Side-chain changes in a minibinder against the Glcg protein

The site on the Glcg protein from Hyphomicrobiales posed a problem of mixed chemistry. Its helices presented alanines and other aliphatic side chains among histidines and charged residues, next to a strand with backbone groups available for hydrogen bonding. A binder had to cover the nonpolar surface while leaving the polar groups with partners or access to water.

Target sequence: MSVMRETLTLSHSGAVQALVAAIAHAEKIGVPQCIFIVDVSGETITSIRMDGAKYLSMHTARAKARTAASSNAPTGTMSFEFGTAAGIASQGGVTHLPGGLPIRFGRRLAGAIGVGSGTGDQDFEVARAALAAIGADAV

The starting minibinder, 82 residues long: SREEAIEYLEKAAEQGNEDAKEALKRIEEEEPEVIKHKMSILINGELRSYTAFIFTFEDGSMIVVLIDENGELVLVIEAPDF

Co-folded model of the target and the binder:
């Protein structure tokens, strides 16, 4: 049994490329966003609050990114009861709000993206544009 | 403006940037719309200022050109329509 394990993580260059693509898509659809790209541990690599995005989305987009990294799954799939309890227990670090996606390459988790200020569908659309731009697995 | 973005791309292309060369070719052929945005991006805990030129093509795809505070082109990326 090894005391070491390998992990895959985004470089800051890859994270910035994903972020810039997300910004461009948010501009195209006319919905300013808060966007967070985090590593596999949920630590922020890069983020933006676009002019016109809702202030509170700085908190929820970060929580979406961290939740997606922790669960290795899209946000918005928890039951209401579990998601609410986890949100309280984590002091707002976990959310069941839609708009967070894992960033995977070859089915290996490398980080996550969280997007807020739009509808859940708009948030996911922006997140998927970022994944496509860097060649990450489709989610 | 369009001319401003092309000047940055031409400078980078002359310095050997292949992405800038490809972007110039497509921009010349297809004459996309362009928007200029100033933005601040947090990278590893440091806030960095950029100017982005976003070219939007008829098929809905985009090219984004990112210029840093020193006037250097640091990124050319294609964002597909989704």
């Amino acid at each position: 049994m090894s005391v070491m394990r390998e992990t895959l993580t985004l470089s800051h260059s890859g994270a910035v490329q994903a972020l810039v693509a997300a910004i461009a898509h948010a501009e195209k659809i006319g919905v300013p966003q808060c966007i967070f790209i985090v590593d596999v541990s949920g630590e922020t690599i890069t983020s933006i609050r676009m002019d016109g995005a809702k202030y509170l989305s700085m908190h929820t987009a970060r929580a979406k990114a961290r939740t997606a990294a922790s669960s290795n799954a899209p946000t918005g799939t928890m039951s209401f009861e579990f998601g609410t309890a986890a949100g309280i227990a984590s002091q707002g670090g976990v959310t069941h709000l839609p708009g967070g996606l894992p960033i995977r390459f070859g089915r290996r988790l490398a980080g996550a993206i969280g997007v807020g200020s739009g509808t859940g569908d708009q948030d996911f659309e922006v997140a998927r544009a970022a994944l496509a731009a860097i060649g990450a697995d489709a989610v | 403006s369009r001319e401003e973005a092309i000047e940055y791309l031409e400078k980078a292309a002359e310095q050997g940037n292949e992405d800038a060369k490809e972007a110039l070719k497509r921009i010349e052929e297809e004459e996309p719309e362009v928007i200029k945005h100033k933005m601040s991006i947090l990278i590893n805990g440091e806030l960095r200022s950029y100017t982005a030129f976003i070219f939007t093509f008829e098929d809905g795809s985009m090219i984004v050109v990112l210029i840093d505070e020193n006037g250097e082109l640091v990124l050319v990326i294609e964002a597909p329509d989704f």

All structures and outcomes described here were computed, so each verdict reflects a prediction about the interface and no measured affinity.

In the starting model, the binder's first strand and the following loop paired with the target's strand from I45 to S47. Side chains from four binder strands lay against the target helix running from H12 to K28, and the binder's last residue reached target R128 and A129. Each mutant was made from the best design so far and compared with it.

Mutant I43S was predicted to bind far more loosely than the starting design. Binder I43, on the first strand, had rested against target H12 and V16, and with serine there the complex could not be modelled reliably. A short hydroxyl side chain probably could not replace the nonpolar surface of isoleucine.

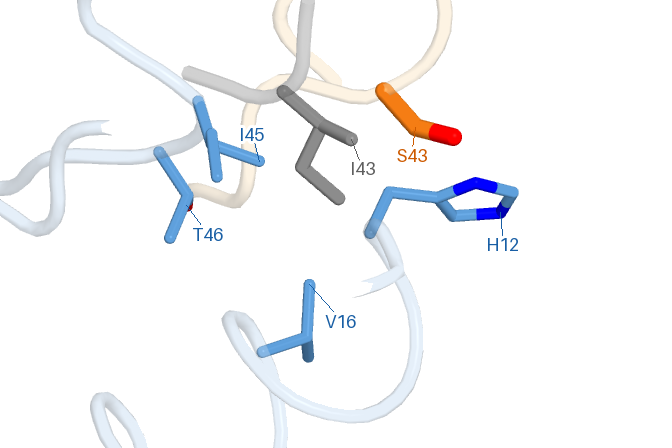
I43S laid onto the earlier design's pose, with the old side chain gray, the new one orange, and target H12, V16, I45 and T46 blue. Each close-up shows one of several predicted models, with close polar atoms joined by dashes; only those that persist from model to model count as bonds in the text.

Mutant I43M, assessed against the target, showed a large predicted loss in affinity. Methionine kept the position hydrophobic, yet no dependable binding arrangement emerged. This suggested that the surface at target H12 and V16 also selected for shape, favoring compact, branched isoleucine over a longer, flexible chain.

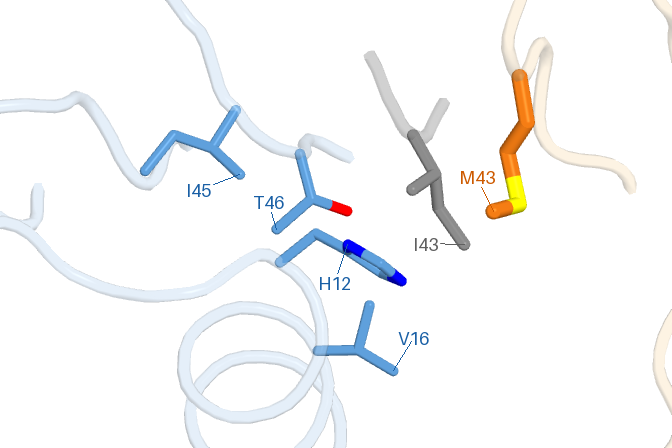
I43M laid onto the earlier pose, beside target H12 and V16.

The double mutant N44D with P80I behaved in the calculations as a severely compromised binder. Both changes fell in binder loops, where N44 had made a backbone hydrogen bond with target I45 and P80 had only grazed target A132 and A133. The mutant could not be placed with confidence. Either the added charge or the loss of proline's rigidity might have been responsible.

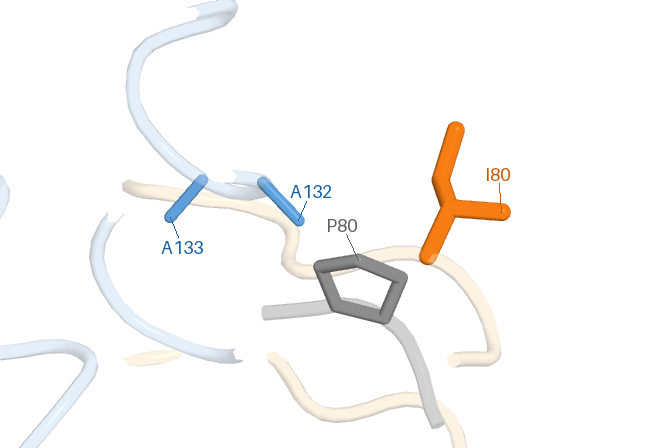
P80I near target A132 and A133.

With S40D and L42T included, the binder was expected to outbind the starting design. On the first strand, D40 brushed target I48 as serine had, and T42 kept the backbone hydrogen bonds to target T46 and S47. Nearby, binder M39 gained contact with target V20, and binder I41 with target I48. Threonine's preference for strands may have helped seat this edge, although neither change was tested alone. Both were carried forward.

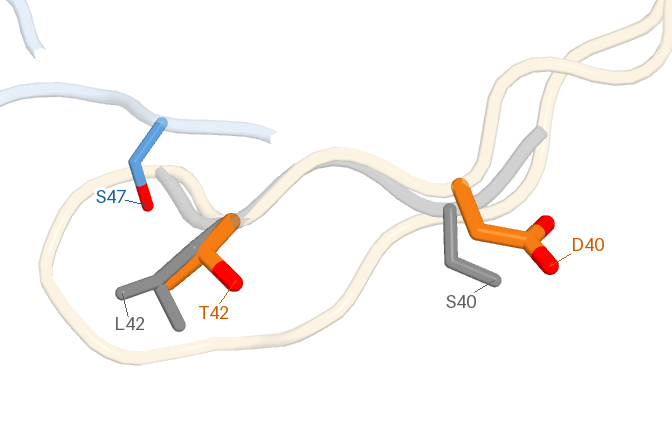
L42T and S40D, shown with target S47.

For I77A, predicted binding to the target was far lower. Binder I77, on the fourth strand, had lain against target Q17 and A133, whereas the alanine mutant had no trustworthy placement. A lone methyl group was probably too short to fill the space between the sheet and the target's helices.

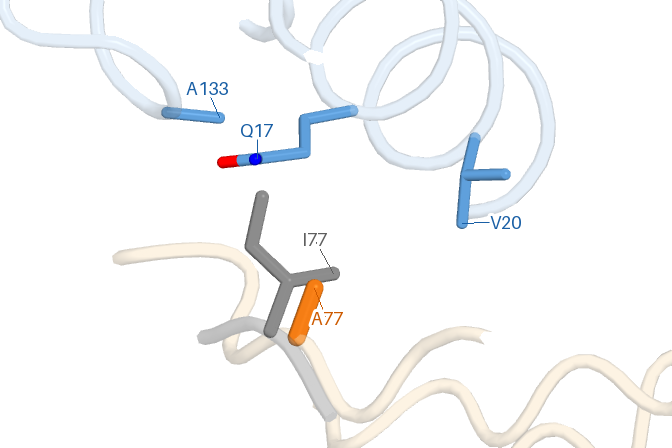
I77A with target Q17, V20 and A133.

Mutant I77Q was predicted to be a looser binder than the best design so far. Glutamine still leaned on target Q17 and added a hydrogen bond to its backbone, but it no longer met target A133. The new bond apparently did not repay the cost of putting a polar amide where a branched hydrocarbon had been, and isoleucine stayed.

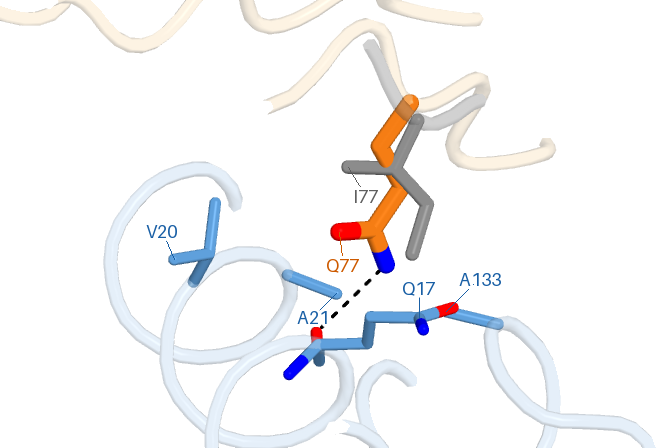
I77Q among target Q17, V20, A21 and A133.

Mutant I41L showed essentially no change in computed affinity. Leucine at this first-strand position touched target L19 and I48 just as isoleucine had, although the distant binder F82 lost contact with target A132. This patch seemed to accept either branching pattern in an aliphatic side chain of that size. The change was not kept.

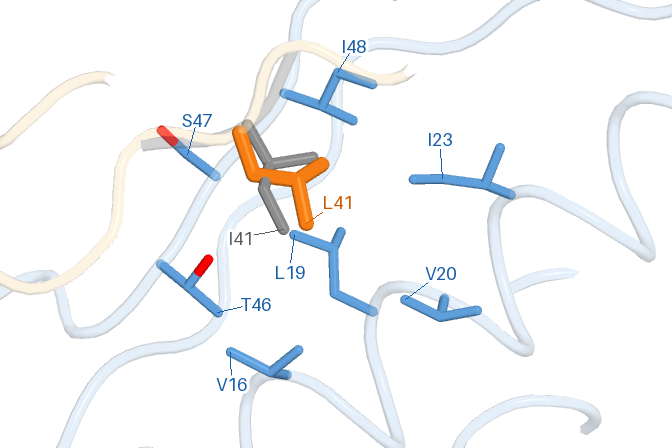
I41L facing target L19, I23 and I48.

Mutant F82N behaved in the model as a binder equivalent to the best design so far. The terminal phenylalanine had covered target R128, A129 and A132. Asparagine kept A129, reached target H25 and formed a hydrogen bond to the backbone of target E125. These interactions may have roughly offset the loss of the ring, and the change was not adopted.

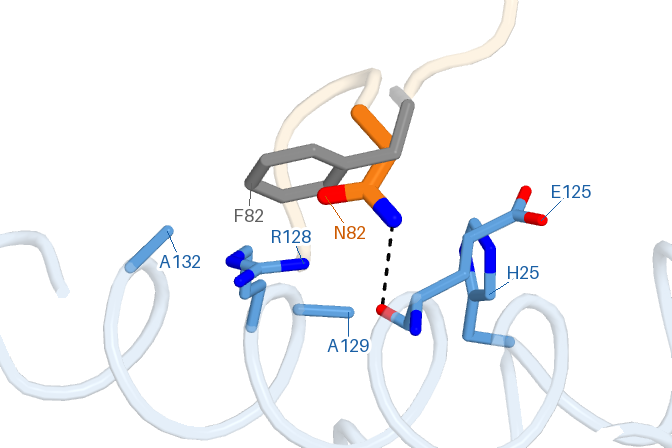
F82N with target H25, E125, R128, A129 and A132.

With I43L and L66Y included, the binder was expected to fall far short of the best design so far. Binder I43 had contacted target H12 and V16, and L66 on the third strand had contacted target V20. No convincing complex was obtained for the mutant. Leucine may have fitted poorly at 43, or tyrosine may have crowded V20, but the pair left the cause unresolved.

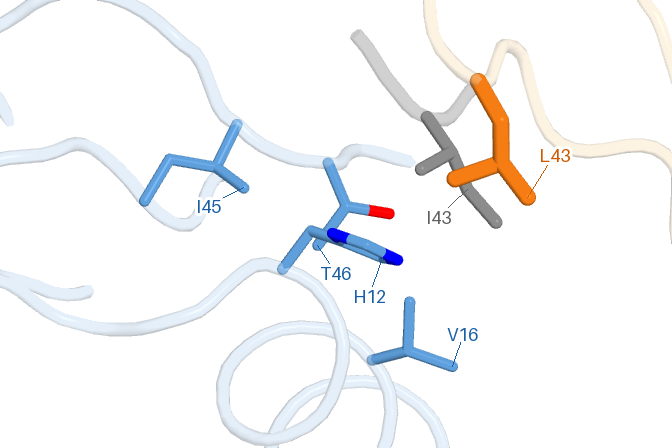
I43L laid onto the earlier pose, near target H12 and V16.

For F82I, predicted binding to the target was higher. Isoleucine gave up the ring's contact with target A132, retained R128 and A129, and added H25 and E125. Charged residues such as glutamate and arginine have hydrocarbon stems, and a compact aliphatic group plausibly nestled among them better than a flat ring. F82I joined S40D and L42T in the best design so far.

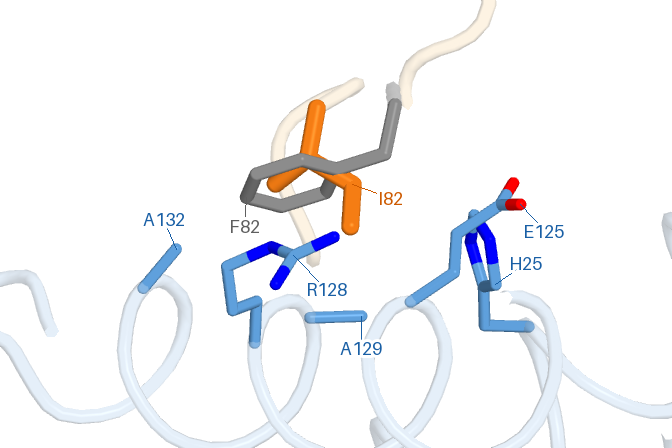
F82I with target H25, E125, R128, A129 and A132.

Mutant D40Y was predicted to bind much more loosely than the best design so far. Binder D40 had only skimmed target I48, so lost contacts did not explain why the tyrosine mutant lacked a reliable placement. Serine and aspartate had both been accommodated, which hinted that a bulky ring disturbed the pairing strand or its approach to the target.

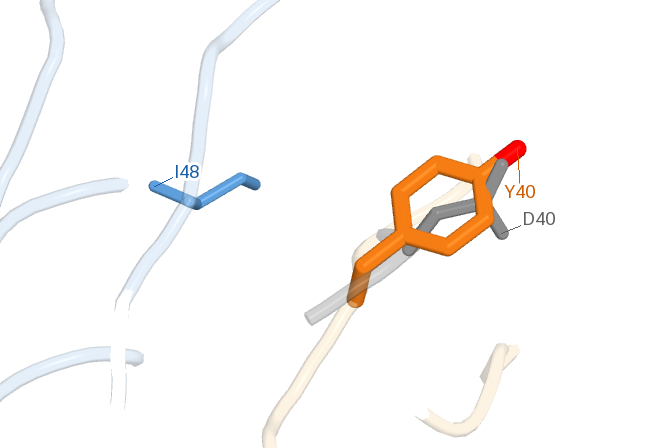
D40Y laid onto the earlier pose, next to target I48.

Mutant I41S, evaluated against the target, gave a large loss in computed affinity. Binder I41 had bridged target L19 on the helix and I48 on the strand, and the serine version could not be positioned with any certainty. Since leucine had been tolerated, the likely requirement was enough nonpolar bulk to span that gap.

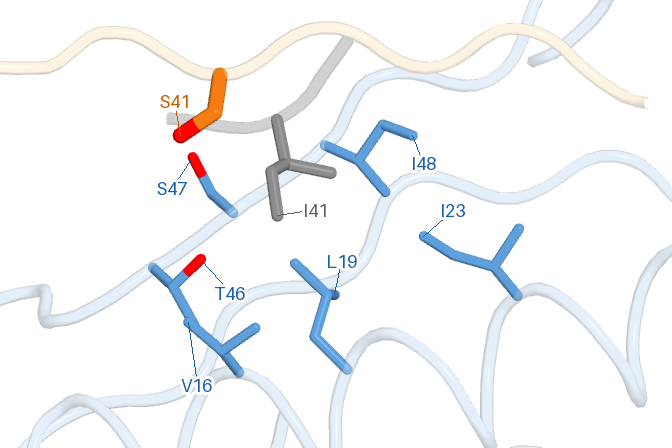
I41S laid onto the earlier pose, with target L19, I23 and I48.

The mutant combining N44D and I77A behaved as a badly weakened binder in the prediction. Binder N44 had bonded to the backbone of target I45, and binder I77 had rested on target Q17, but the mutant yielded no credible complex. I77A alone had already been very damaging and could account for this result, so the effect of N44D remained unknown.

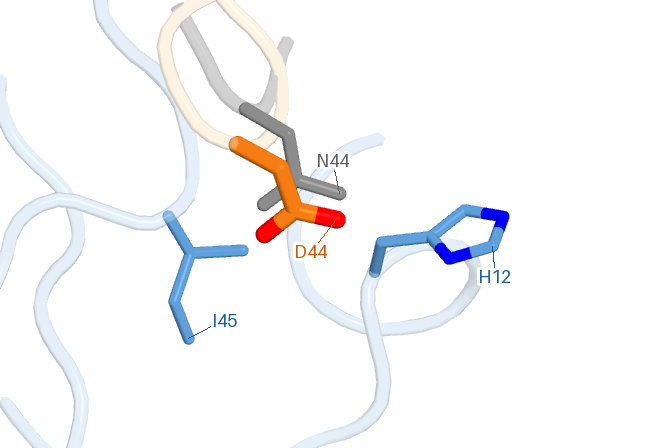
N44D near target H12 and I45.

As long as M62V was included, the binder was expected to underperform the best design so far. From the third strand, methionine had stretched across target A24, H25 and K28. Valine scarcely reached A24, and binder P80 also lost its contact with target A133. Although valine generally suits a strand, this position appeared to need length to cover the small alanine and reach its neighbors.

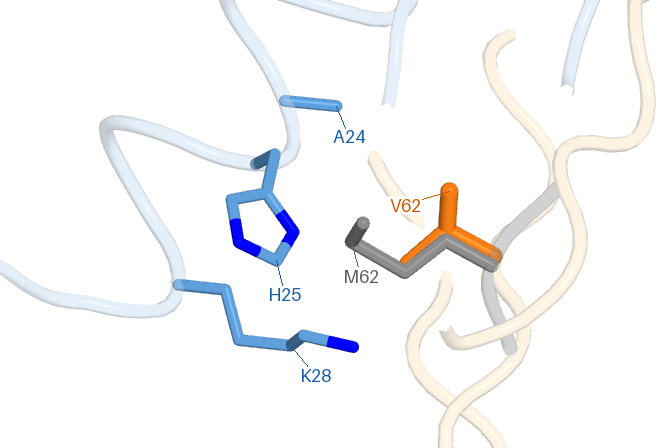
M62V opposite target A24, H25 and K28.

For A79V, modelled binding to the target was higher. Alanine on the binder's fourth strand had made only glancing contact with target A21 and A133. Valine settled against A21, and binder I77 regained contact with A133. The extra methyl groups probably filled room left by the target's small alanines, and their branching may also have steadied the strand. A79V was carried forward.

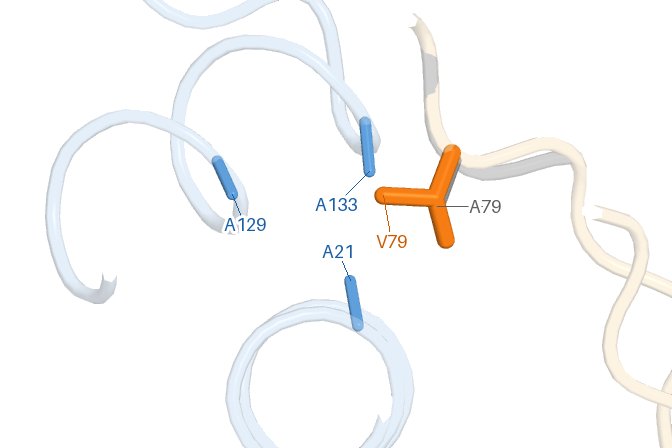
A79V with target A21, A129 and A133.

Mutant I82H was predicted to be looser than the best design so far. Isoleucine had fitted among target H25, E125, R128 and A129, while histidine held no persistent contact with the target. Polarity alone seemed an incomplete explanation, because asparagine had matched phenylalanine here. The rigid, polar ring may have offered neither isoleucine's packing nor the geometry for asparagine's hydrogen bond.

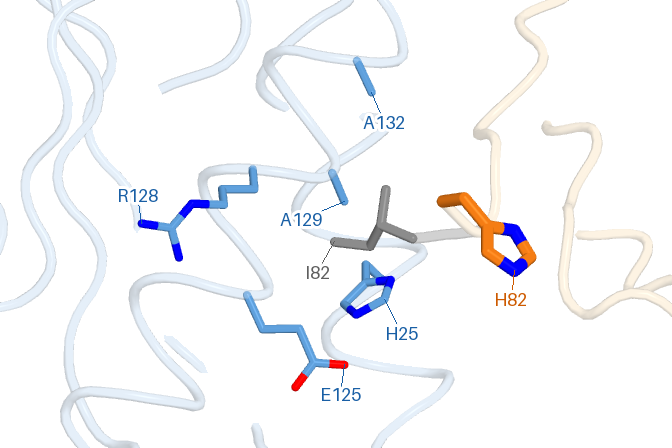
I82H with target H25, E125, R128 and A129.

Mutant I77V, assessed against the target, left predicted affinity about the same. Valine kept the contact with target Q17 and exchanged A133 for V20, while binder L75 lost its own contact with V20. Set beside the alanine and glutamine mutants, this suggested that a branched nonpolar group mattered more than its exact length. Isoleucine was retained.

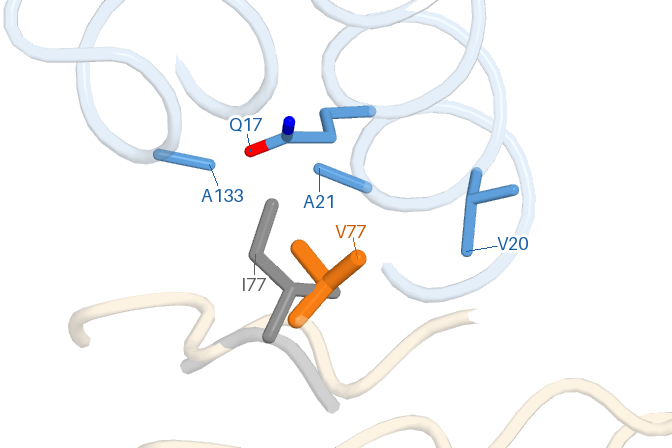
I77V among target Q17, V20, A21 and A133.

For I43G, computed binding to the target was far lower. Binder I43 had been lying against target V16, and without its side chain no reliable complex was found. Glycine probably left V16 uncovered and also loosened the backbone where the binder paired with the target's strand.

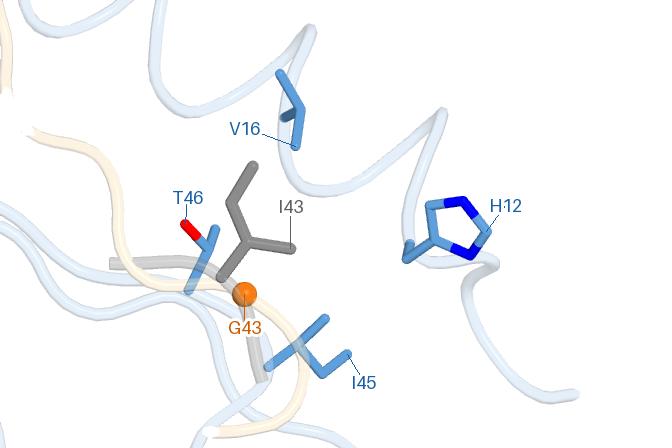
I43G laid onto the earlier pose, beside target H12, V16, I45 and T46.

The best design overall carried S40D, L42T, A79V and F82I. It was predicted to bind far better than the starting design, and its interface was modelled with confidence.

Final sequence: SREEAIEYLEKAAEQGNEDAKEALKRIEEEEPEVIKHKMDITINGELRSYTAFIFTFEDGSMIVVLIDENGELVLVIEVPDI

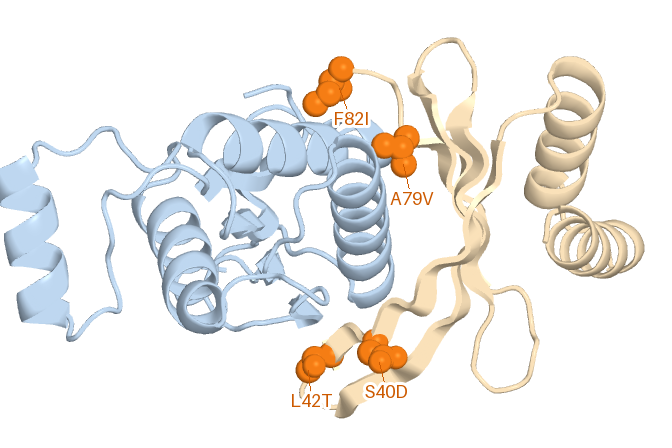
The whole final complex, with the target pale blue, the binder pale orange, and the side chains changed by S40D, L42T, A79V and F82I as orange spheres.

The predictions favored a binder that paired its backbone with target I45 to S47, through binder positions 42 and 44, and laid aliphatic side chains over the neighboring helices. On the binder, that meant isoleucine at 43 against target V16, isoleucine or leucine at 41 between target L19 and I48, and isoleucine or valine at 77 against target Q17. It also meant methionine's reach at 62 across target A24, H25 and K28, valine at 79 over target A21, and isoleucine at 82 among target H25, E125, R128 and A129. Binder D40 and T42 were favored as a pair. Polar links from binder H37 to target E27, and from binder G60 and D81 to target K28, accompanied this packing but were never varied.

The predictions disfavored very small side chains at binder positions 41, 43 and 77, along with methionine at 43, glutamine at 77, valine at 62, tyrosine at 40 and histidine at 82. I43L, L66Y, N44D and P80I appeared only in double mutants with large predicted losses, so they remained suspect without being individually ruled out.